# Antibody substitutions against a Methanomassiliicoccales OB domain-containing protein

The target is an OB domain-containing protein from Methanomassiliicoccales: MNFTIKEAPGIGVEMANVKKIVDLKDREEVTMEVEVVKIFAPREFIRKDGRPGKVRNIMVKDDTGDCRLALWDDDTDLIERLGITVGSRLRCQDCYVKQTDYGTDVGKGKKGSIALI

Starting antibody Fv, numbered sequentially along each chain: VH: DVQLQESGPSLVKPSQTLSLTCSVTGDSSRLLGWSWIRKFPGNRLEYMGYVWIDGDPGYNPSLKSRISITRDTSKNQYYLDLNSVTTEDTATYYCANMFRFYWGQGTLVTVSA VL: DIVLTQSPATLSVTPGNSVSLSCRASQSIGKQLHWYQQKSHESPRLLIKYASTLESGIPSRFSGSGSGTDFTLSINSVETEDFGMYFCQQSYGDLYTFGGGTKLEIK

Co-folded model of the target and the binder:
Amino acid sequence: MNFTIKEAPGIGVEMANVKKIVDLKDREEVTMEVEVVKIFAPREFIRKDGRPGKVRNIMVKDDTGDCRLALWDDDTDLIERLGITVGSRLRCQDCYVKQTDYGTDVGKGKKGSIALI
Amino acid sequence: DVQLQESGPSLVKPSQTLSLTCSVTGDSSRLLGWSWIRKFPGNRLEYMGYVWIDGDPGYNPSLKSRISITRDTSKNQYYLDLNSVTTEDTATYYCANMFRFYWGQGTLVTVSA
Amino acid sequence: DIVLTQSPATLSVTPGNSVSLSCRASQSIGKQLHWYQQKSHESPRLLIKYASTLESGIPSRFSGSGSGTDFTLSINSVETEDFGMYFCQQSYGDLYTFGGGTKLEIK
């Protein structure tokens, strides 16, 4: 019988930073597990310094809320590279939270990662 | 701040199409979709459907053969069309954003011969 | 469809007393349950979002609790301005639904 260890339980996946959307706080870096509700097309824009930029908005949810996941620049291609569709479940690891009066935004950033689960 | 205002006829005859407009003003740049809800005379609320700002809609199955929700993002306006109305469609109609809980003031539409 | 059943349909209370309003979902919806107040001729006013989060500007005498299928809106020391209709609404499913409402009236 072949035995496969997919991941080391407990230590590398400790739930210290895994948060539900209702518990997200401004300026945190978090891990969350969410379902994709809506994927928008990438949009191009011009930054204040004149450099081109690109953003792609994704609406995601868990059982406690919803939020906007923003993918920037080269990360806008992650949707196609990972085969993400509406209904996909995602693990968003070490992503940053920006919370305003208008809603909760989550971004991947340079340190974050997004994977299908 | 964001404000929503419904507009359209207050009286529609049976078998006609009810057409309403939601006009959105203020800073709506973070809001990605809009919904229509109605309240019947008996205080029952019904979620009718929504449209995302890219035009992708979703509808209550009980209305799916009769409803269309569309938008014009250049005007920041969102539209409800309900075909083949009967007196049972008499209600106050609201537009809303259900992610940030913004509601319009509502507009009463009476369906009567 | 996710059915939300509110009880009681009508609740008579003397100002100063406390009350609890019930909302039960036909399947688990986690914390995707919101509470509104609606007075005559007004738009629904959000009180509680995501089961227990008090909306900004809402008096602290309002509170919400529950998860899964059973949810409660509590009003501590009801004031005369609190009379009106109360609705729960779920945002878990693709189709949002509302409860039938509870009328809070003066005893």
């Amino acid at each position: 019988m072949n035995f496969t260890i997919k991941e080391a339980p407990g230590i590398g996946v400790e739930m210290a930073n895994v948060k539900k959307i209702v518990d997200l706080k401004d300026r945190e870096e978090v891990t969350m597990e969410v379902e994709v509700v809506k994927i928008f097309a990438p949009r191009e824009f011009i930054r204040k310094d004149g450099r081109p930029g690109k953003v792609r908005n994704i609406m995601v949810k868990d059982d406690t809320g919803d939020c906007r996941l923003a993918l920037w620049d080269d990360d806008t291609d992650l949707i196609e590279r990972l085969g993400i569709t509406v209904g996909s479940r995602l693990r968003c690891q070490d992503c940053y939270v920006k919370q305003t009066d208008y809603g909760t935004d989550v971004g991947k950033g340079k340190k974050g990662s997004i994977a299908l689960i | 701040d964001v404000q929503l205002q419904e507009s359209g006829p207050s009286l529609v005859k049976p078998s006609q199409t009810l057409s309403l407009t939601c006009s959105v003003t203020g800073d709506s740049s973070r809001l990605l979709g809009w919904s229509w809800i109605r309240k019947f005379p008996g205080n029952r609320l019904e979620y009718m459907g929504y449209v995302w700002i890219d035009g992708d809609p979703g509808y209550n199955p009980s209305l799916k053969s009769r409803i269309s929700i569309t938008r014009d993002t250049s005007k920041n306006q969102y539209y409800l069309d309900l075909n083949s109305v009967t007196t049972e469609d008499t209600a106050t109609y609201y537009c809303a954003n259900m992610f940030r809980f913004y509601w319009g003031q509502g507009t009463l539409v009476t369906v009567s011969a | 469809d996710i059915v939300l059943t509110q009880s009681p349909a009508t609740l008579s209370v003397t100002p100063g007393n406390s009350v609890s309003l019930s909302c039960r979902a036909s399947q688990s919806i986690g914390k995707q349950l919101h509470w509104y107040q609606q007075k005559s001729h007004e738009s629904p006013r959000l009180l509680i979002k995501y089961a227990s989060t008090l909306e900004s500007g809402i008096p602290s005498r309002f509170s919400g609790s529950g998860s899964g299928t059973d949810f409660t809106l509590s009003i501590n020391s009801v004031e005369t301005e609190d009379f009106g209709m109360y609705f729960c609404q779920q945002s878990y499913g693709d189709l949002y639904t509302f409860g039938g409402g509870t009328k809070l009236e003066i005893k």

All structures and outcomes here are computed predictions, and none was confirmed by experiment.

## 1. Heavy R30G and heavy W52T

In the computational screen, heavy R30G with heavy W52T was predicted to weaken binding greatly. R30, in CDR-H1, had touched target Y102 and formed a salt bridge with target D105. W52, in CDR-H2, had covered target V37, K38, F40 and M59. The variant could not be placed reliably, plausibly because both small replacements gave up so much contact surface.

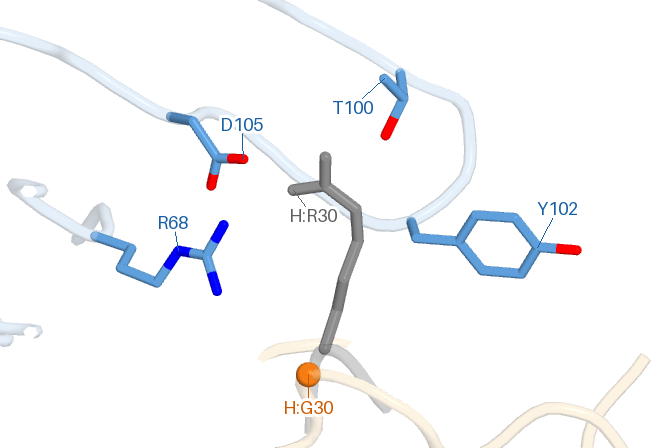
Heavy R30G overlaid on the parent's pose near target R68, Y102 and D105, with the old side chain gray, the new orange and the target blue. The close-ups each come from a single predicted structure, whose polar contacts are dashed; a bond that most other predictions lack is treated as absent in the text.

## 2. Light K31Q

According to the model, light K31Q left binding essentially unaffected. K31, in CDR-L1, had touched target T64 and shared a backbone hydrogen bond with target D63. Glutamine kept no stable contact, but the pose shifted, bringing light Y92 to target K38 and light D94 to target F40, which may have compensated. The parent was kept.

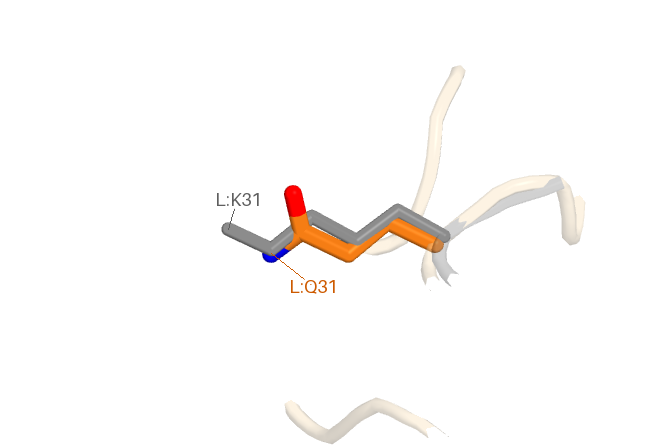
Light K31Q in the new pose, with no target residue close enough to draw.

## 3. Heavy F99P

With heavy F99P, the binder's predicted grip was far worse. F99, in CDR-H3, had rested against target M59 and D66, whereas the variant had no dependable pose. Proline removes the aromatic ring and constrains the backbone, and either could have been responsible.

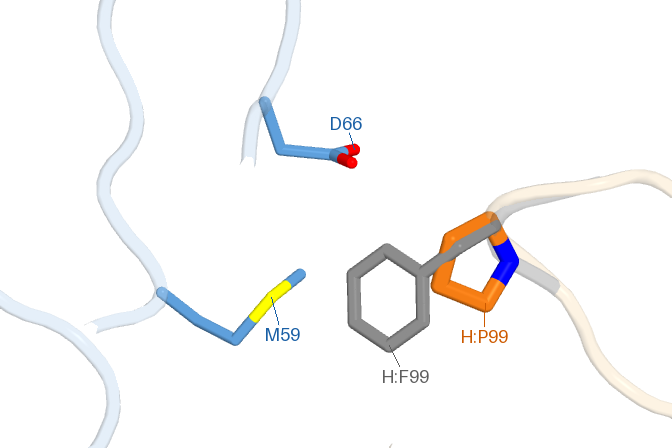
Heavy F99P overlaid on the parent's pose beside target M59 and D66.

## 4. Light Y50F

The light Y50F variant's affinity was estimated to be probably lower than the parent's. Y50, in CDR-L2, had lain against target T64 and G65 and hydrogen-bonded to target D66. Phenylalanine met target V86 in a shifted pose, suggesting that the missing hydroxyl had helped position the light chain.

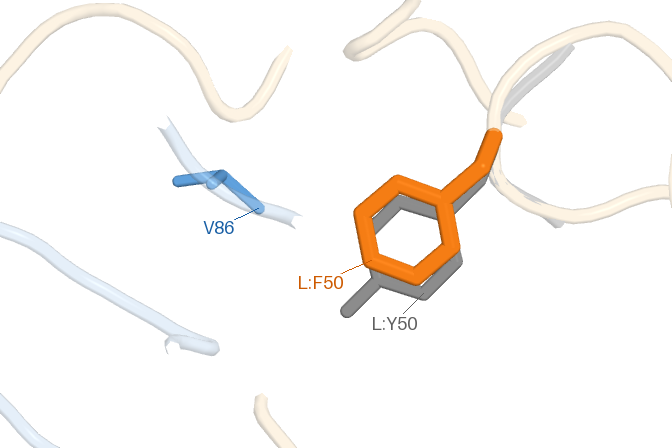
Light Y50F in the new pose beside target V86.

## 5. Heavy R30T and heavy D56K

With heavy R30T and heavy D56K, modelled recognition was much poorer, and the pose was unresolved. Threonine could not reproduce R30's salt bridge to target D105. D56, in CDR-H2, had paired with target K38, so lysine probably turned attraction into repulsion, though the two effects were not separated.

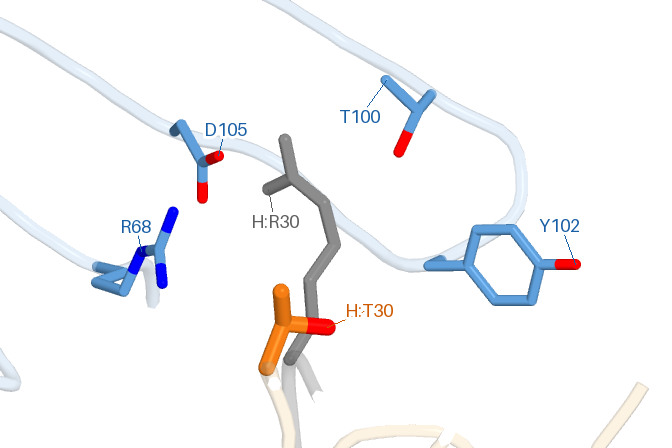
Heavy R30T overlaid on the parent's pose near target R68, Y102 and D105.

## 6. Heavy R100F and light Q32N

Given heavy R100F and light Q32N, the antibody was expected to bind worse. R100, in CDR-H3, had touched target Y102 and G103 and hydrogen-bonded to the Y102 backbone. Q32, in CDR-L1, had bonded to the backbone of target D62. No clear pose emerged, perhaps because phenylalanine lacks side-chain hydrogen bond donors and asparagine has less reach.

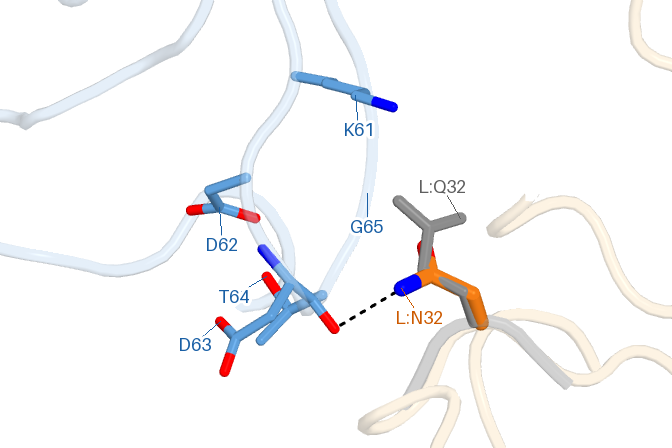
Light Q32N beside target K61 through G65.

## 7. Light I29V and light Q32R

Light I29V with light Q32R was predicted to strengthen binding, and this design became the parent. I29 had only grazed target D63, and valine made no lasting contact. Arginine kept the bond to the target D62 backbone, added one to the target G65 backbone and formed a salt bridge with target D66. A long cation seemed to suit this acidic stretch despite nearby target K61, although the substitutions were tested together.

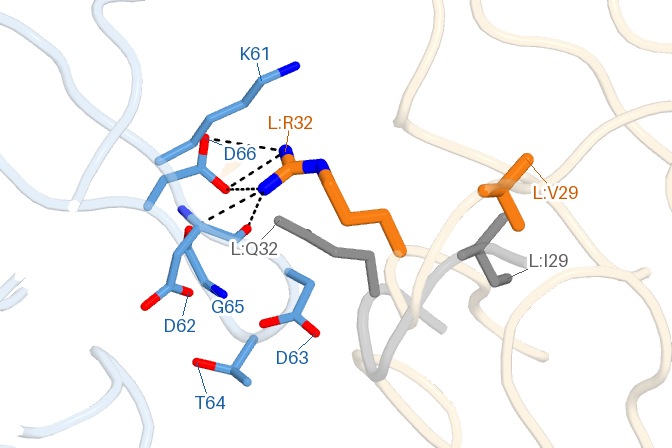
Light Q32R and I29V beside target K61 through D66.

## 8. Light R32Y and light Y50R

In the model, light R32Y with light Y50R sharply decreased binding and left the pose uncertain. Both parent residues had engaged target G65 and D66. Swapping them preserved the net charge, so the placement of the cation and the ring apparently mattered.

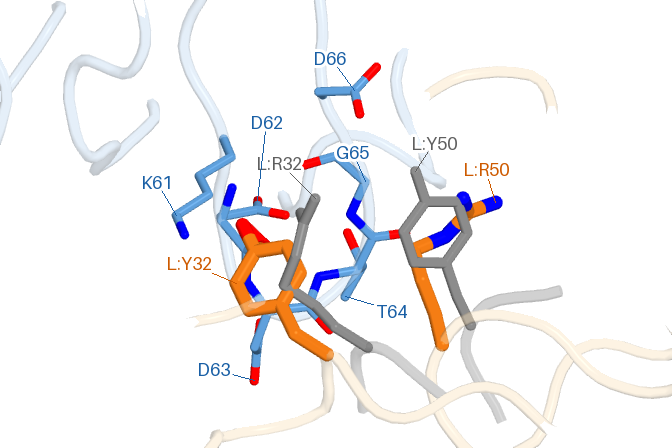
Light R32Y and Y50R beside target K61 through D66.

## 9. Heavy L32I and heavy I53L

With heavy L32I and heavy I53L, the computed grip was worse. Isoleucine at 32, in CDR-H1, still met target F40 and M59 but lost target R68. At 53, in CDR-H2, leucine lost a faint contact with target F40. These residues are isomers, so shape was the likely issue.

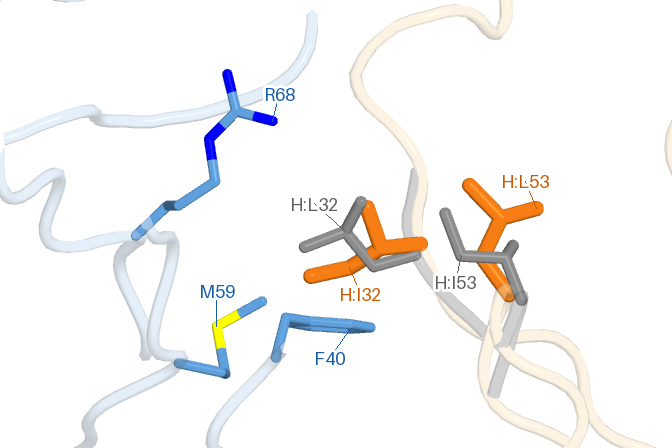
Heavy L32I and I53L near target F40, M59 and R68.

## 10. Heavy R30T and heavy D54L

Affinity with heavy R30T and heavy D54L was estimated to be far below the parent's, with no trustworthy pose. D54, in CDR-H2, had touched target F40 and paired with target K38. Leucine might suit the ring but could not replace the salt bridge. R30's bridge to target D105 was removed too, leaving the cause ambiguous.

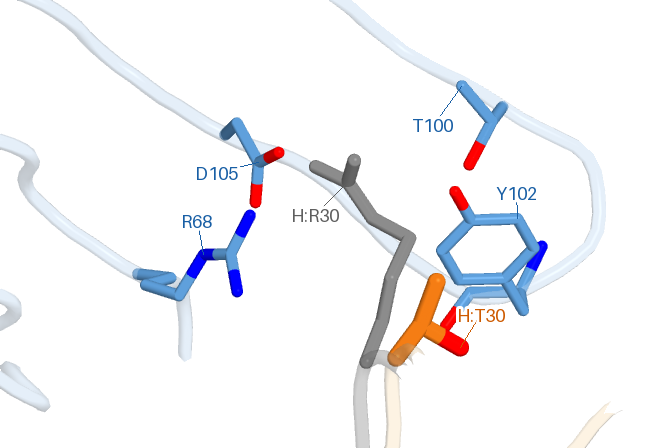
Heavy R30T overlaid on the parent's pose near target R68, Y102 and D105.

## 11. Heavy F99Y and light K31L

With heavy F99Y and light K31L, predicted recognition was intact. Tyrosine met target M59 and D66 as phenylalanine had, and leucine took over lysine's contact with target D63. The extra hydroxyl and lost charge appeared tolerable, but the parent stayed.

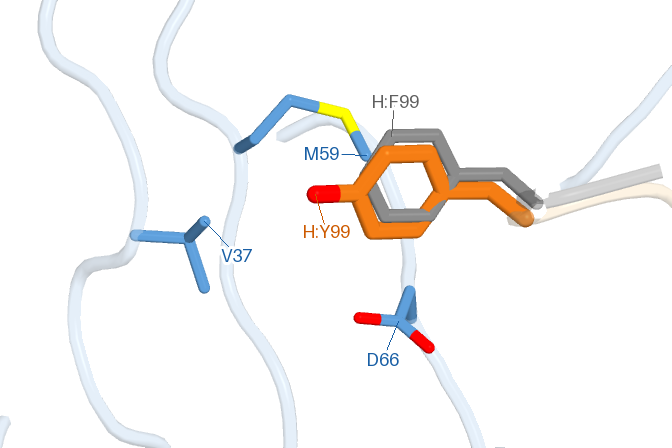
Heavy F99Y beside target V37, M59 and D66.

## 12. Light K31L and light R32Q

Given light K31L and light R32Q, the antibody was expected to bind worse. The pose changed: leucine left target D63, and glutamine touched target V86 instead of the acidic stretch. Since K31L had been tolerated in design 11, losing arginine was the likelier cause.

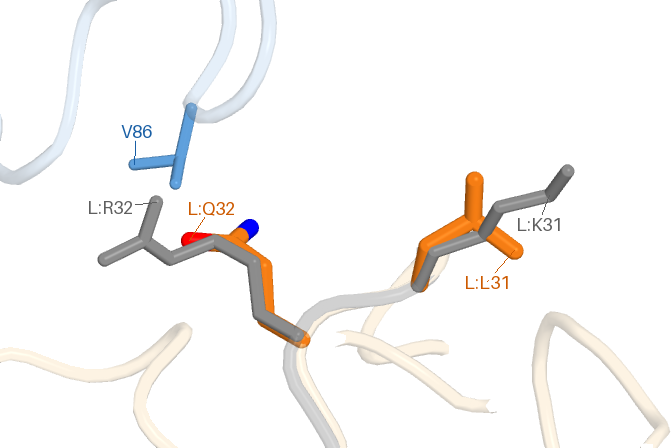
Light R32Q and K31L in the new pose near target V86.

## 13. Heavy R100I and light R32N

The screen predicted weaker binding for heavy R100I with light R32N. Isoleucine lost R100's hold on target Y102. Asparagine bonded to the target D63 backbone but gave up arginine's bonds to target D62, G65 and D66. Either loss could have contributed.

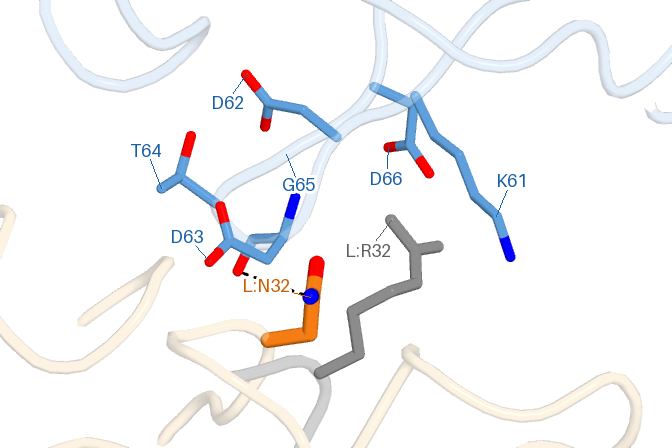
Light R32N beside target K61 through D66.

## 14. Light D94N

According to the model, light D94N increased binding, making this the new parent. Neither residue at this CDR-L3 position consistently touched the target, so contacts did not explain the gain. Removing a negative charge may have helped the light chain approach an acidic surface.

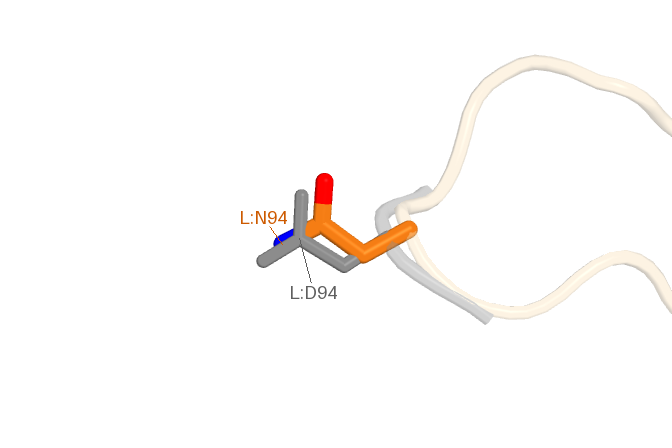
Light D94N, with no target residue close enough to draw.

## 15. Light R32D

With light R32D, the modelled grip was worse. Aspartate only brushed target K61 through T64, losing the backbone bonds and the salt bridge to target D66. Short and negative, it was presumably a poor match for these carboxylates. As a lone substitution, it supported the importance of R32.

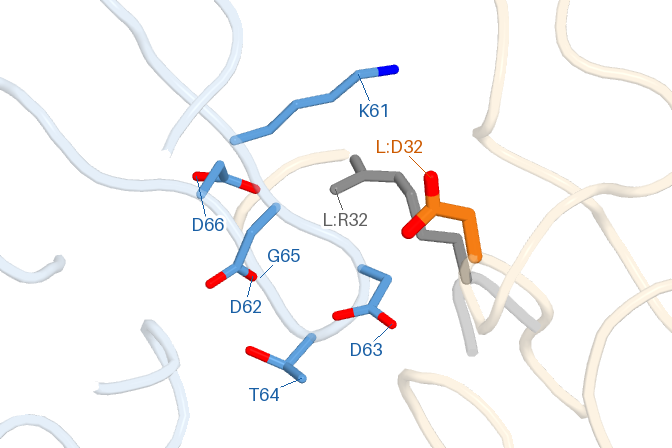
Light R32D beside target K61 through D66.

## 16. Heavy R30Y and light Y92K

Affinity with heavy R30Y and light Y92K was estimated to exceed the parent's, and both were kept. Tyrosine at heavy 30 still touched target Y102, giving up the bridge to target D105 but also the like-charge proximity to target R68 and K98. Lysine at light 92, in CDR-L3, retained the backbone bond to target K61 and added a salt bridge with target D63. Meanwhile, heavy L32 lost target R68 and heavy R100 lost target G103. Better charge matching may explain the gain, but neither substitution was isolated.

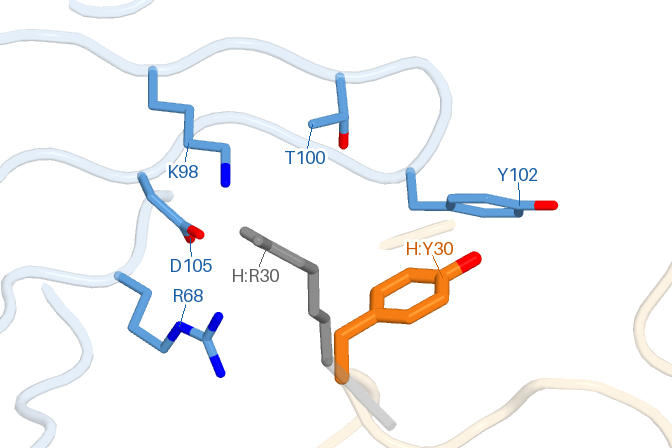
Heavy R30Y near target R68, K98, Y102 and D105.

## What the predictions favor

Design 16 was the best overall, carrying heavy R30Y and light I29V, Q32R, Y92K and D94N. Its predicted binding was far better than the starting antibody's, with moderate confidence in the interface.

Final sequence: VH: DVQLQESGPSLVKPSQTLSLTCSVTGDSSYLLGWSWIRKFPGNRLEYMGYVWIDGDPGYNPSLKSRISITRDTSKNQYYLDLNSVTTEDTATYYCANMFRFYWGQGTLVTVSA VL: DIVLTQSPATLSVTPGNSVSLSCRASQSVGKRLHWYQQKSHESPRLLIKYASTLESGIPSRFSGSGSGTDFTLSINSVETEDFGMYFCQQSKGNLYTFGGGTKLEIK

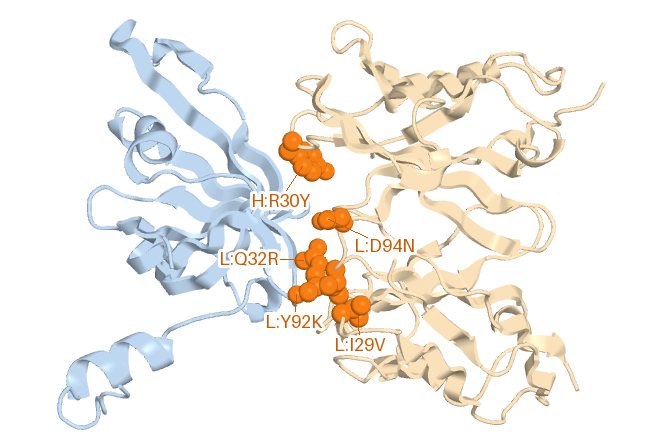
The final complex, with the target pale blue, the binder pale orange and substituted side chains as orange spheres.

On the light chain, the predictions favor long cations facing the acidic stretch from target D62 to D66. Light R32 has the strongest support, joined by K92 and probably the hydroxyl of Y50. Light 31 appears permissive, and light 94 favors asparagine over aspartate.

On the heavy chain, they favor hydrophobic L32, W52 and I53 around target F40, an aromatic at 99 against target M59, and acidic D54 and D56 toward target K38. Target Y102 is met by heavy R100 and a large residue at heavy 30. Much of this rests on paired substitutions.

The models argue against proline at heavy 99, short or acidic residues at light 32, and swapping light R32 with Y50. More tentatively, they disfavor shrinking heavy 30 or 52, making heavy 100 hydrophobic, or removing the carboxylates beside target K38.